# Side-chain substitutions at an antibody interface with HyaF

The target was hydrogenase-1 operon protein HyaF from Candidatus Kryptonia: MQPDLMNAVFLLSEIKHALVDLKNEGKKKVINLSNFPLSNDEARFIDEKLGRGNVKIIYEGTELTVWQETGISGVWWGEYRNSNGKVILRTIEITFYPELAMSQIEDIEEGIDKLDEILKDLKGV

The starting binder was an antibody Fv: VH: EVKLVESGGGLVKPGGSLKLSCTASGIDFSKSRMSWVRQIPEKRLEWVASIWTSGKGFYPDSVKGRFTISRDNVRNILYLQMSSLRSEDTALYYCARGRRFDYWGQGTLVTVSS VL: DIVMTQAAFSNPVTLGTSASISCRSTKSLLQNGAWPRLYWYLQKPGQSPQLLIYQNLIRASGVPDRFSSSGSGTDFTLRISRVEAEDVGVYYCAQGLEYPYTFGGGTKLEIK

Predicted complex (target, then binder):
Amino acid sequence: MQPDLMNAVFLLSEIKHALVDLKNEGKKKVINLSNFPLSNDEARFIDEKLGRGNVKIIYEGTELTVWQETGISGVWWGEYRNSNGKVILRTIEITFYPELAMSQIEDIEEGIDKLDEILKDLKGV
Amino acid sequence: EVKLVESGGGLVKPGGSLKLSCTASGIDFSKSRMSWVRQIPEKRLEWVASIWTSGKGFYPDSVKGRFTISRDNVRNILYLQMSSLRSEDTALYYCARGRRFDYWGQGTLVTVSS
Amino acid sequence: DIVMTQAAFSNPVTLGTSASISCRSTKSLLQNGAWPRLYWYLQKPGQSPQLLIYQNLIRASGVPDRFSSSGSGTDFTLRISRVEAEDVGVYYCAQGLEYPYTFGGGTKLEIK
């Protein structure tokens, strides 16, 4: 193992282990890239080896978040920005789809209540 | 430049009532969940109420049945109607935005004392 | 209800060194995922609470990168590298997994 790629190899190994756990147990994982001291060469190497898949998910709230599936199914880039547009977190997320992009049950319940209000207003007209 | 400003706090006797207001600017109020959180000085924070954009309110057991959260989406005002006040309701009351409480007002003091 | 537990005081720290603040929950905050529903707030003297970190990993707008949080489903640590005088205050953890939303008792950060 070349010393200049050591952290990249450790990261790829962690990703592989997480994919095995996802396949066998449905276990999801988020890797905080701020905890991996990657050189510029190592970051380019990881980007090339993971590649780019066909799915991108964008959260367009006050804070912009982008998830891009890599060329390896179940492995996603995550890029979290603050309200000023500065990147504050980069992740690799091992999952079927990004957890934070999902509608939660509580949000769906709120949506049902909202539709009930809309329907009541239309009846009252 | 989000700004949340609470008002309506004051001194009230046990068993009394008080209505708090929170005026919001710099946010899309009608699309935001809103909450009230209270703090006894130098003590823990306690969630008091949340309201969905639909107007549905939620409460912990400590205030359920006595407090009512409501909102005016036209004027961007959050309310907390408090009834049957007890001495343990004495606290600084903050309004806070969203699921994360990412913005807080300055608080309005409610003192319940005989 | 989920109980959030913090020590009332951290060990006093020297300016420019690191501090750590612990938080524990009585229930896993992960609930079928990899993102703990854990929040950190700072209340500086005489101020309202301010959000520092949400979902355990994501810093709120305006929060310096010397603040970070790590942890398992029930055990969490806020780390402050290169502590500055403006970091003085009380740090609260909180859970947003289920009602009632609950806060820890707060940990006061003190400078030597």
């Amino acid at each position: 193992m070349q010393p200049d790629l050591m952290n990249a190899v450790f990261l790829l190994s962690e990703i592989k282990h997480a994919l095995v756990d996802l396949k066998n147990e449905g276990k999801k994982k988020v890797i905080n890239l701020s905890n991996f001291p990657l050189s510029n060469d190592e970051a380019r190497f990881i980007d090339e080896k993971l590649g780019r898949g066909n799915v991108k998910i964008i959260y367009e709230g006050t804070e912009l978040t982008v998830w891009q599936e890599t060329g390896i199914s179940g492995v996603w880039w995550g890029e979290y920005r603050n309200s000023n547009g500065k990147v504050i977190l980069r992740t690799i997320e091992i999952t079927f789809y990004p957890e934070l992009a999902m509608s939660q049950i509580e949000d769906i319940e709120e949506g049902i209540d909202k539709l009930d209000e809309i329907l009541k207003d239309l009846k009252g007209v | 430049e989000v700004k949340l400003v609470e008002s309506g706090g004051g001194l009230v006797k046990p068993g009394g009532s008080l209505k708090l207001s929170c005026t919001a600017s710099g946010i899309d109020f009608s699309k935001s969940r809103m909450s009230w959180v209270r703090q006894i000085p130098e003590k823990r924070l306690e969630w008091v109420a949340s309201i969905w954009t639909s107007g549905k309110g939620f409460y912990p057991d400590s205030v359920k049945g006595r407090f009512t959260i409501s909102r005016d989406n036209v004027r961007n005002i959050l309310y907390l109607q408090m009834s049957s006040l007890r001495s343990e309701d004495t606290a600084l009351y903050y309004c806070a935005r969203g699921r994360r409480f990412d913005y807080w007002g300055q608080g309005t003091l409610v003192t319940v004392s005989s | 209800d989920i109980v959030m537990t913090q020590a009332a005081f951290s060990n006093p720290v020297t300016l420019g060194t690191s501090a750590s603040i612990s938080c524990r929950s009585t229930k896993s905050l992960l609930q079928n995922g990899a993102w703990p529903r854990l929040y950190w707030y700072l209340q500086k003297p005489g101020q309202s609470p301010q959000l520092l970190i949400y979902q355990n990993l994501i810093r709120a707008s305006g929060v310096p990168d010397r603040f970070s949080s790590s942890g398992s489903g029930t055990d969490f640590t806020l780390r402050i590298s290169r502590v500055e005088a403006e970091d003085v205050g009380v740090y609260y953890c909180a859970q947003g997994l289920e009602y009632p939303y609950t806060f820890g008792g707060g940990t006061k950060l003190e400078i030597k």

The site comprised an acidic helical face (E106, D107, E109, E110 and D113) and a strand surface (V30, Y80, L89 and E93) adjoining E99 and L100. Binder residues are prefixed HC (heavy chain) or LC (light chain) and numbered sequentially along each chain, while unprefixed residues belong to the target. All structures and outcomes were computed predictions, and none was confirmed by experiment. Each design was compared with the best so far, termed the parent sequence.

## The heavy-chain loops and CDR-L1

The first design combined HC R100A in CDR-H3 with LC W35H in CDR-L1. Neither original residue had assignable contacts, because the starting antibody could not be placed reliably. As a variant of that parent, it was a weaker predicted binder. Its placement was also uncertain, leaving the loss unexplained.

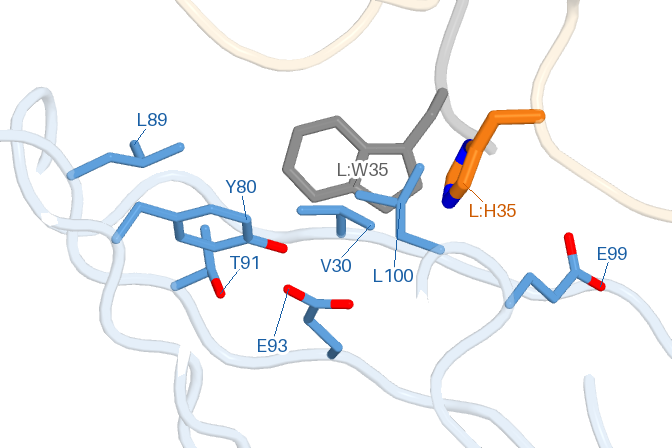
LC W35H, with the old side chain in gray, the new in orange, and target residues including Y80, E99 and L100 in blue. Each close-up shows one of several predicted models, with close polar atoms joined by dashes; only those that persist from model to model count as bonds in the text.

HC K56R replaced a CDR-H2 lysine whose contacts were likewise unknown. Introduced into the parent sequence, it produced a gain in predicted binding and was retained. The antibody now adopted a defined pose, with a salt bridge from HC R56 to D113. Arginine's longer reach and broad guanidinium group probably suited this carboxylate.

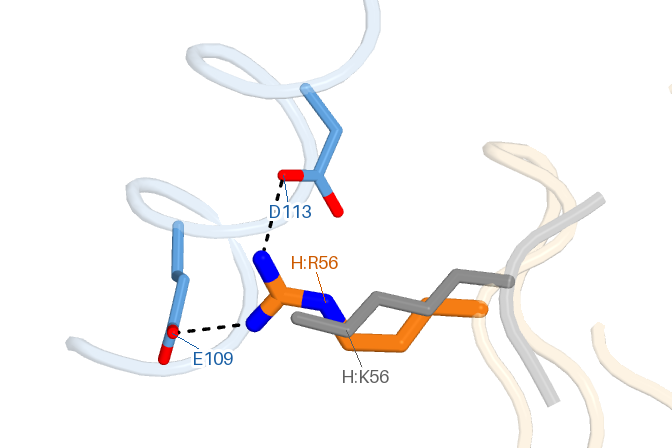
HC K56R beside target E109 and D113.

LC A34Y and LC W35F were then built together into CDR-L1. The alanine had rested against K28, K29 and V30, and the tryptophan against V30, Y80, L89, E93, E99 and L100. Both had backbone hydrogen bonds to E99. The variant was predicted to be the stronger binder and became the parent sequence. LC Y34 kept the alanine's contacts, added packing on E93, T95 and E99, and hydrogen-bonded to E93 and the E99 backbone. LC F35 retained Y80, E99 and L100, while LC L57 gained V30. The smaller ring may have made room for the tyrosine, although neither substitution was tested alone.

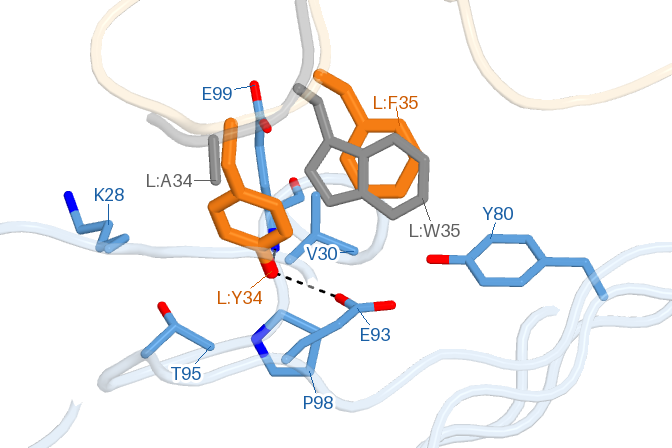
LC A34Y and LC W35F near target K28, V30, Y80, E93 and E99.

## CDR-H2 at the helix and CDR-L2 at the strands

HC W52F shrank a ring that had lain across E106, E109 and E110. The variant's predicted affinity sank far below that of the parent sequence. Phenylalanine reached only E109 and E110, and LC L57 lost its packing on V30. Reduced coverage of E106 plausibly contributed in this background.

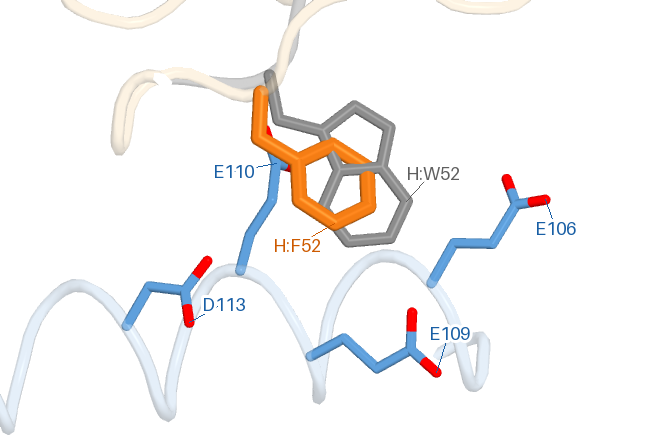
HC W52F beside target E106, E109, E110 and D113.

LC L57R and LC R59N replaced a leucine resting on V30 and an arginine hydrogen-bonded to the I88 backbone. After these substitutions, the antibody was expected to bind much more loosely. No reliable pose remained, so a charge beside hydrophobic V30 and a lost hydrogen bond were only possible explanations.

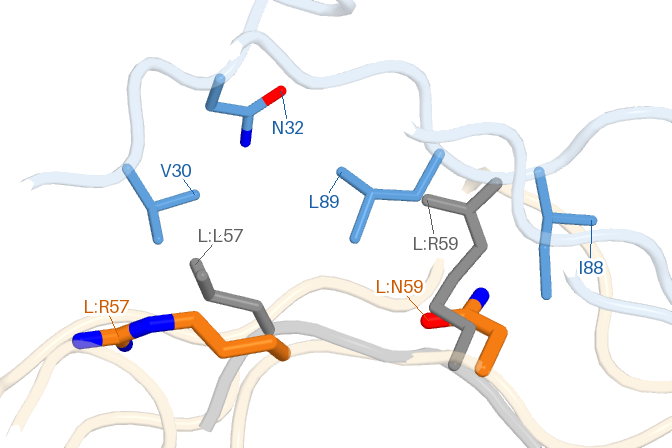
LC L57R and LC R59N near target V30, N32, I88 and L89.

The next design joined HC W52H, HC S54T and LC Y34A. The tryptophan had covered three helical glutamates, the serine had touched and hydrogen-bonded to D113, and the tyrosine had linked the strand surface to E99. The net result was far poorer predicted binding. The complex could not be modelled with confidence. Removing large aromatics from both parts of the site may have been costly, but individual effects were unresolved.

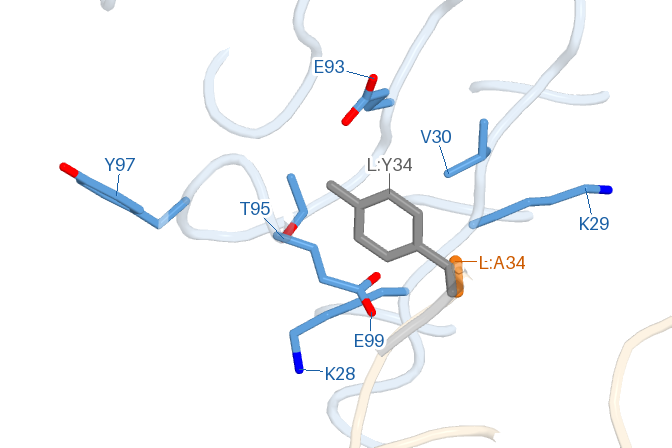
LC Y34A near target K28, V30, E93, T95 and E99.

HC S54T alone added a methyl group to the serine that had bonded to D113. This variant was predicted to be about as effective a binder as the parent sequence and was not retained. Threonine lay against D113, K114 and E117 without that hydrogen bond. HC R33 gained packing on E106, while HC W52 bonded to E106 and touched D113. These gains may have roughly balanced the lost bond.

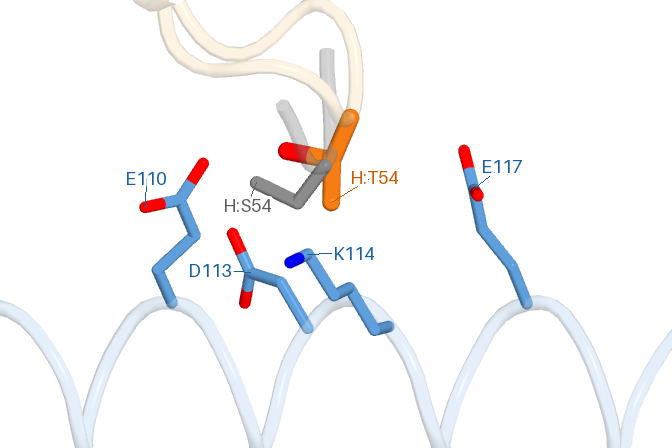
HC S54T beside target E110, D113, K114 and E117.

## The acidic helix and the surface around E99

HC W52F and HC S54T were next combined with LC Y99R in CDR-L3. In the parent sequence, the tryptophan had covered E106, E109 and E110, the serine had bonded to D113, and the tyrosine had only grazed E106. Together, the substitutions produced a gain in predicted binding, and all three were carried forward. LC R99 formed salt bridges with E106 and E109, HC F52 and HC T54 packed as in their single variants, and HC R33 gained packing on E106. The new charge pairs may have offset the cost of phenylalanine, but the gain was shown only for the combination.

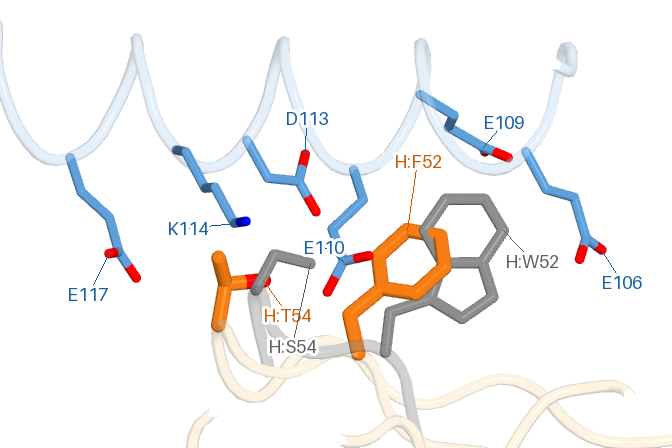
HC S54T and HC W52F along target E106, E109, E110, D113, K114 and E117.

The LC F35Y variant added a hydroxyl to the ring contacting Y80, E99 and L100. It was the weaker binder in the prediction. Tyrosine added packing on V30 and E93 and hydrogen bonds to Y80 and E93, and LC L57 gained L89, but HC R33 lost its packing and backbone hydrogen bond at E106. That distant loss, or the cost of burying a hydroxyl, may have outweighed the local gains.

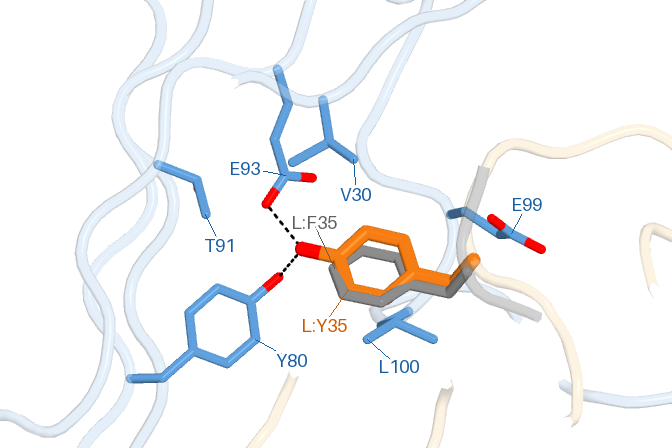
LC F35Y near target V30, Y80, E93, E99 and L100.

LC G33V, LC Y54V and LC R59A replaced a glycine brushing E99, a framework tyrosine just reaching E63, and the arginine bonded to the I88 backbone. Modelled affinity fell far below that of the parent sequence. LC V33 packed against E99 and LC L57 against L89, but LC V54 made no stable contact and LC A59 only skimmed N82 and I88. The salt bridge from LC R37 to E99 disappeared, as did packing of LC Y34 on K29 and HC T53 on E110. The lost polar interactions probably mattered, though no single substitution could be blamed.

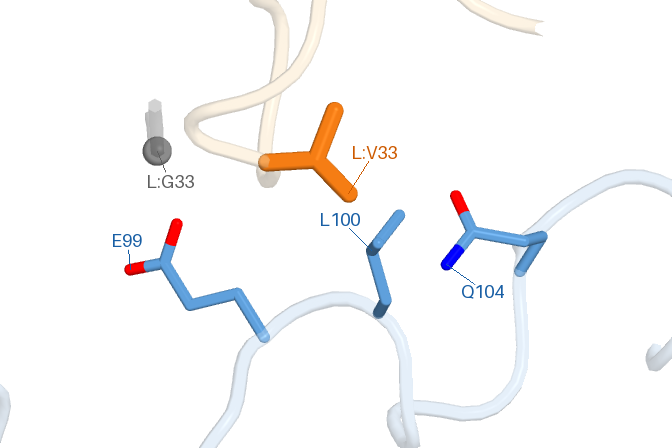
LC G33V beside target E99, L100 and Q104.

## Contacts around D113 and the S83 loop

HC T54A and LC S61I changed a threonine touching D113, K114 and E117 and a serine hydrogen-bonded to the side chain and backbone of S83. Afterward, the antibody was expected to bind much as before, and the parent sequence was kept. Alanine retained only D113, isoleucine lay against N84, and HC T53 lost its packing on E110. The surrendered contacts may have contributed little, unless opposing effects cancelled.

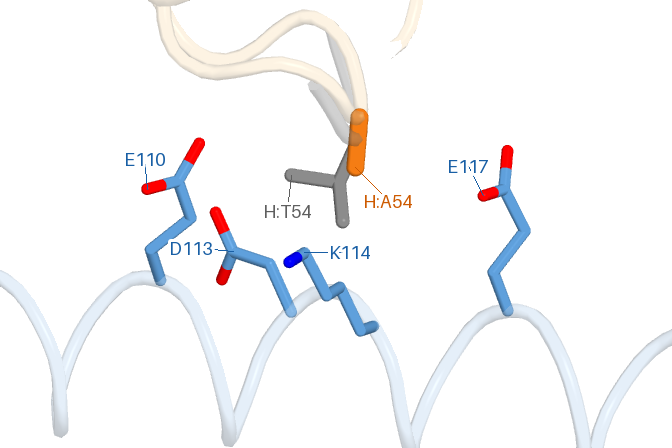
HC T54A beside target E110, D113, K114 and E117.

HC R56Y exchanged the arginine paired with D113 for a neutral aromatic. The outcome was poorer predicted binding. Tyrosine still touched D113 but could not form a salt bridge, and packing of HC R33 on E106 and HC T53 on E110 was lost. Since lysine had also fared worse than arginine, both charge and side-chain geometry appeared to matter.

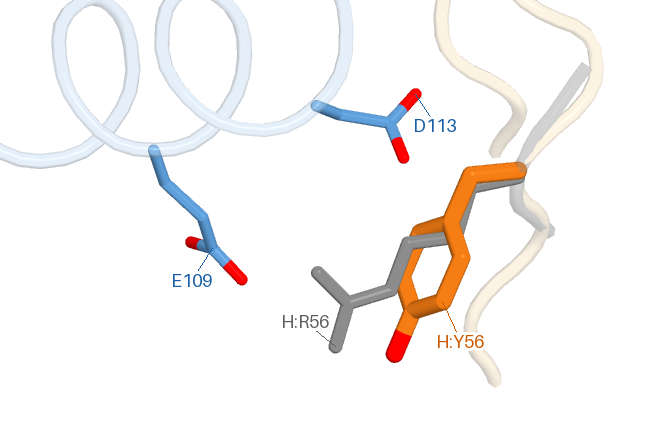
HC R56Y beside target E109 and D113.

## Aromatic and aliphatic contacts around E106 and V30

LC Y34K and LC Y101N replaced two tyrosines, the first spanning K28 through V30, E93, T95 and E99, and the second hydrogen-bonded to E106. As a variant of the parent sequence, this design was a much weaker predicted binder. It had no dependable pose. Lysine may have been poorly suited beside K28 and K29, and asparagine too short to reach E106, but neither effect was isolated.

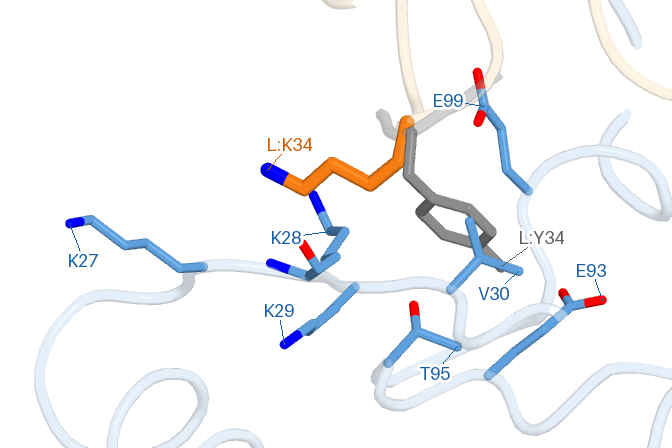
LC Y34K laid onto the earlier design's pose, near target K28, K29, V30, E93 and E99.

HC F52Y and LC L57M altered a phenylalanine resting on E109 and E110 and a leucine now in marginal contact with V30 and L89. Introduced together, they produced a gain in predicted binding and were retained. HC Y52 added packing on E106 and hydrogen bonds to E109 and the E106 backbone, while LC M57 lay across V30, N32 and L89. HC R56 gained packing on E109, although HC R33 lost its packing and backbone hydrogen bond at E106. The hydroxyl plausibly suited the polar helix and the flexible methionine the strands, but their contributions were not separated.

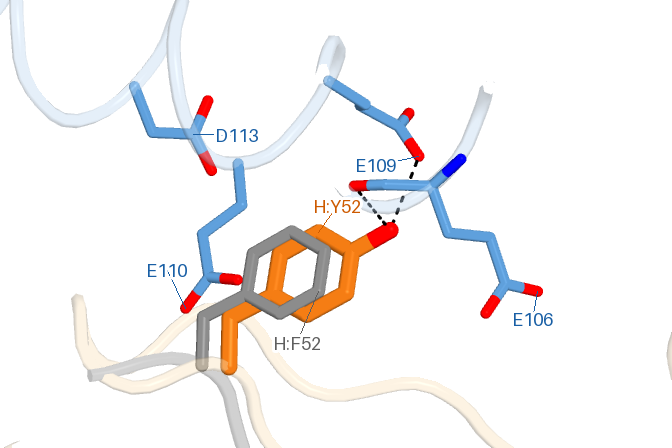
HC F52Y beside target E106, E109, E110 and D113.

## What the HyaF surface favored

The best design carried HC W52Y, HC S54T, HC K56R, LC A34Y, LC W35F, LC L57M and LC Y99R. It was predicted to bind far better than the starting antibody, with moderate confidence in its interface.

Its sequence was: VH: EVKLVESGGGLVKPGGSLKLSCTASGIDFSKSRMSWVRQIPEKRLEWVASIYTTGRGFYPDSVKGRFTISRDNVRNILYLQMSSLRSEDTALYYCARGRRFDYWGQGTLVTVSS VL: DIVMTQAAFSNPVTLGTSASISCRSTKSLLQNGYFPRLYWYLQKPGQSPQLLIYQNMIRASGVPDRFSSSGSGTDFTLRISRVEAEDVGVYYCAQGLERPYTFGGGTKLEIK

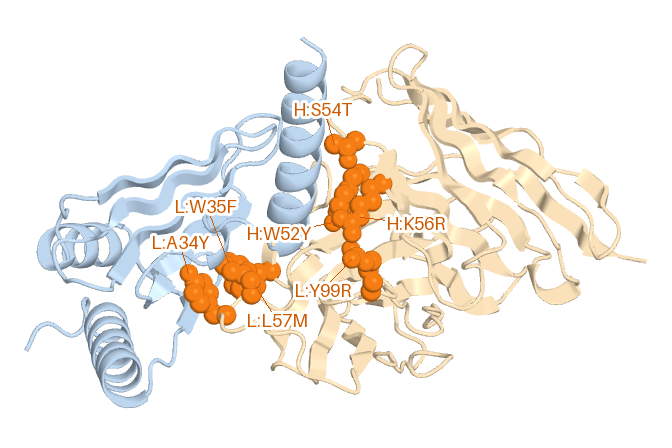
The final complex, with the target in pale blue, the binder in pale orange, and side chains that differ from the start as orange spheres.

The predictions favored arginines facing the acidic helix: HC R56 at E109 and D113, and LC R99 at E106 and E109, alongside the unchanged HC R33 and HC R99. Tyrosines at HC 52 and LC 101 supplied hydrogen bonds there, and HC R100 paired with E63. Across the strands and around E99, the favored arrangement combined a hydrogen-bonding aromatic at LC 34, a nonpolar ring at LC 35 and a flexible hydrophobic side chain at LC 57, with LC R37 holding E99 and LC R59 the I88 backbone. HC 54 tolerated several small side chains.

The predictions disfavored lysine or tyrosine at HC 56, tyrosine at LC 35, and phenylalanine as a lone replacement for HC W52. Every design that removed LC Y34 or LC R59 also fared far worse, though always alongside other substitutions.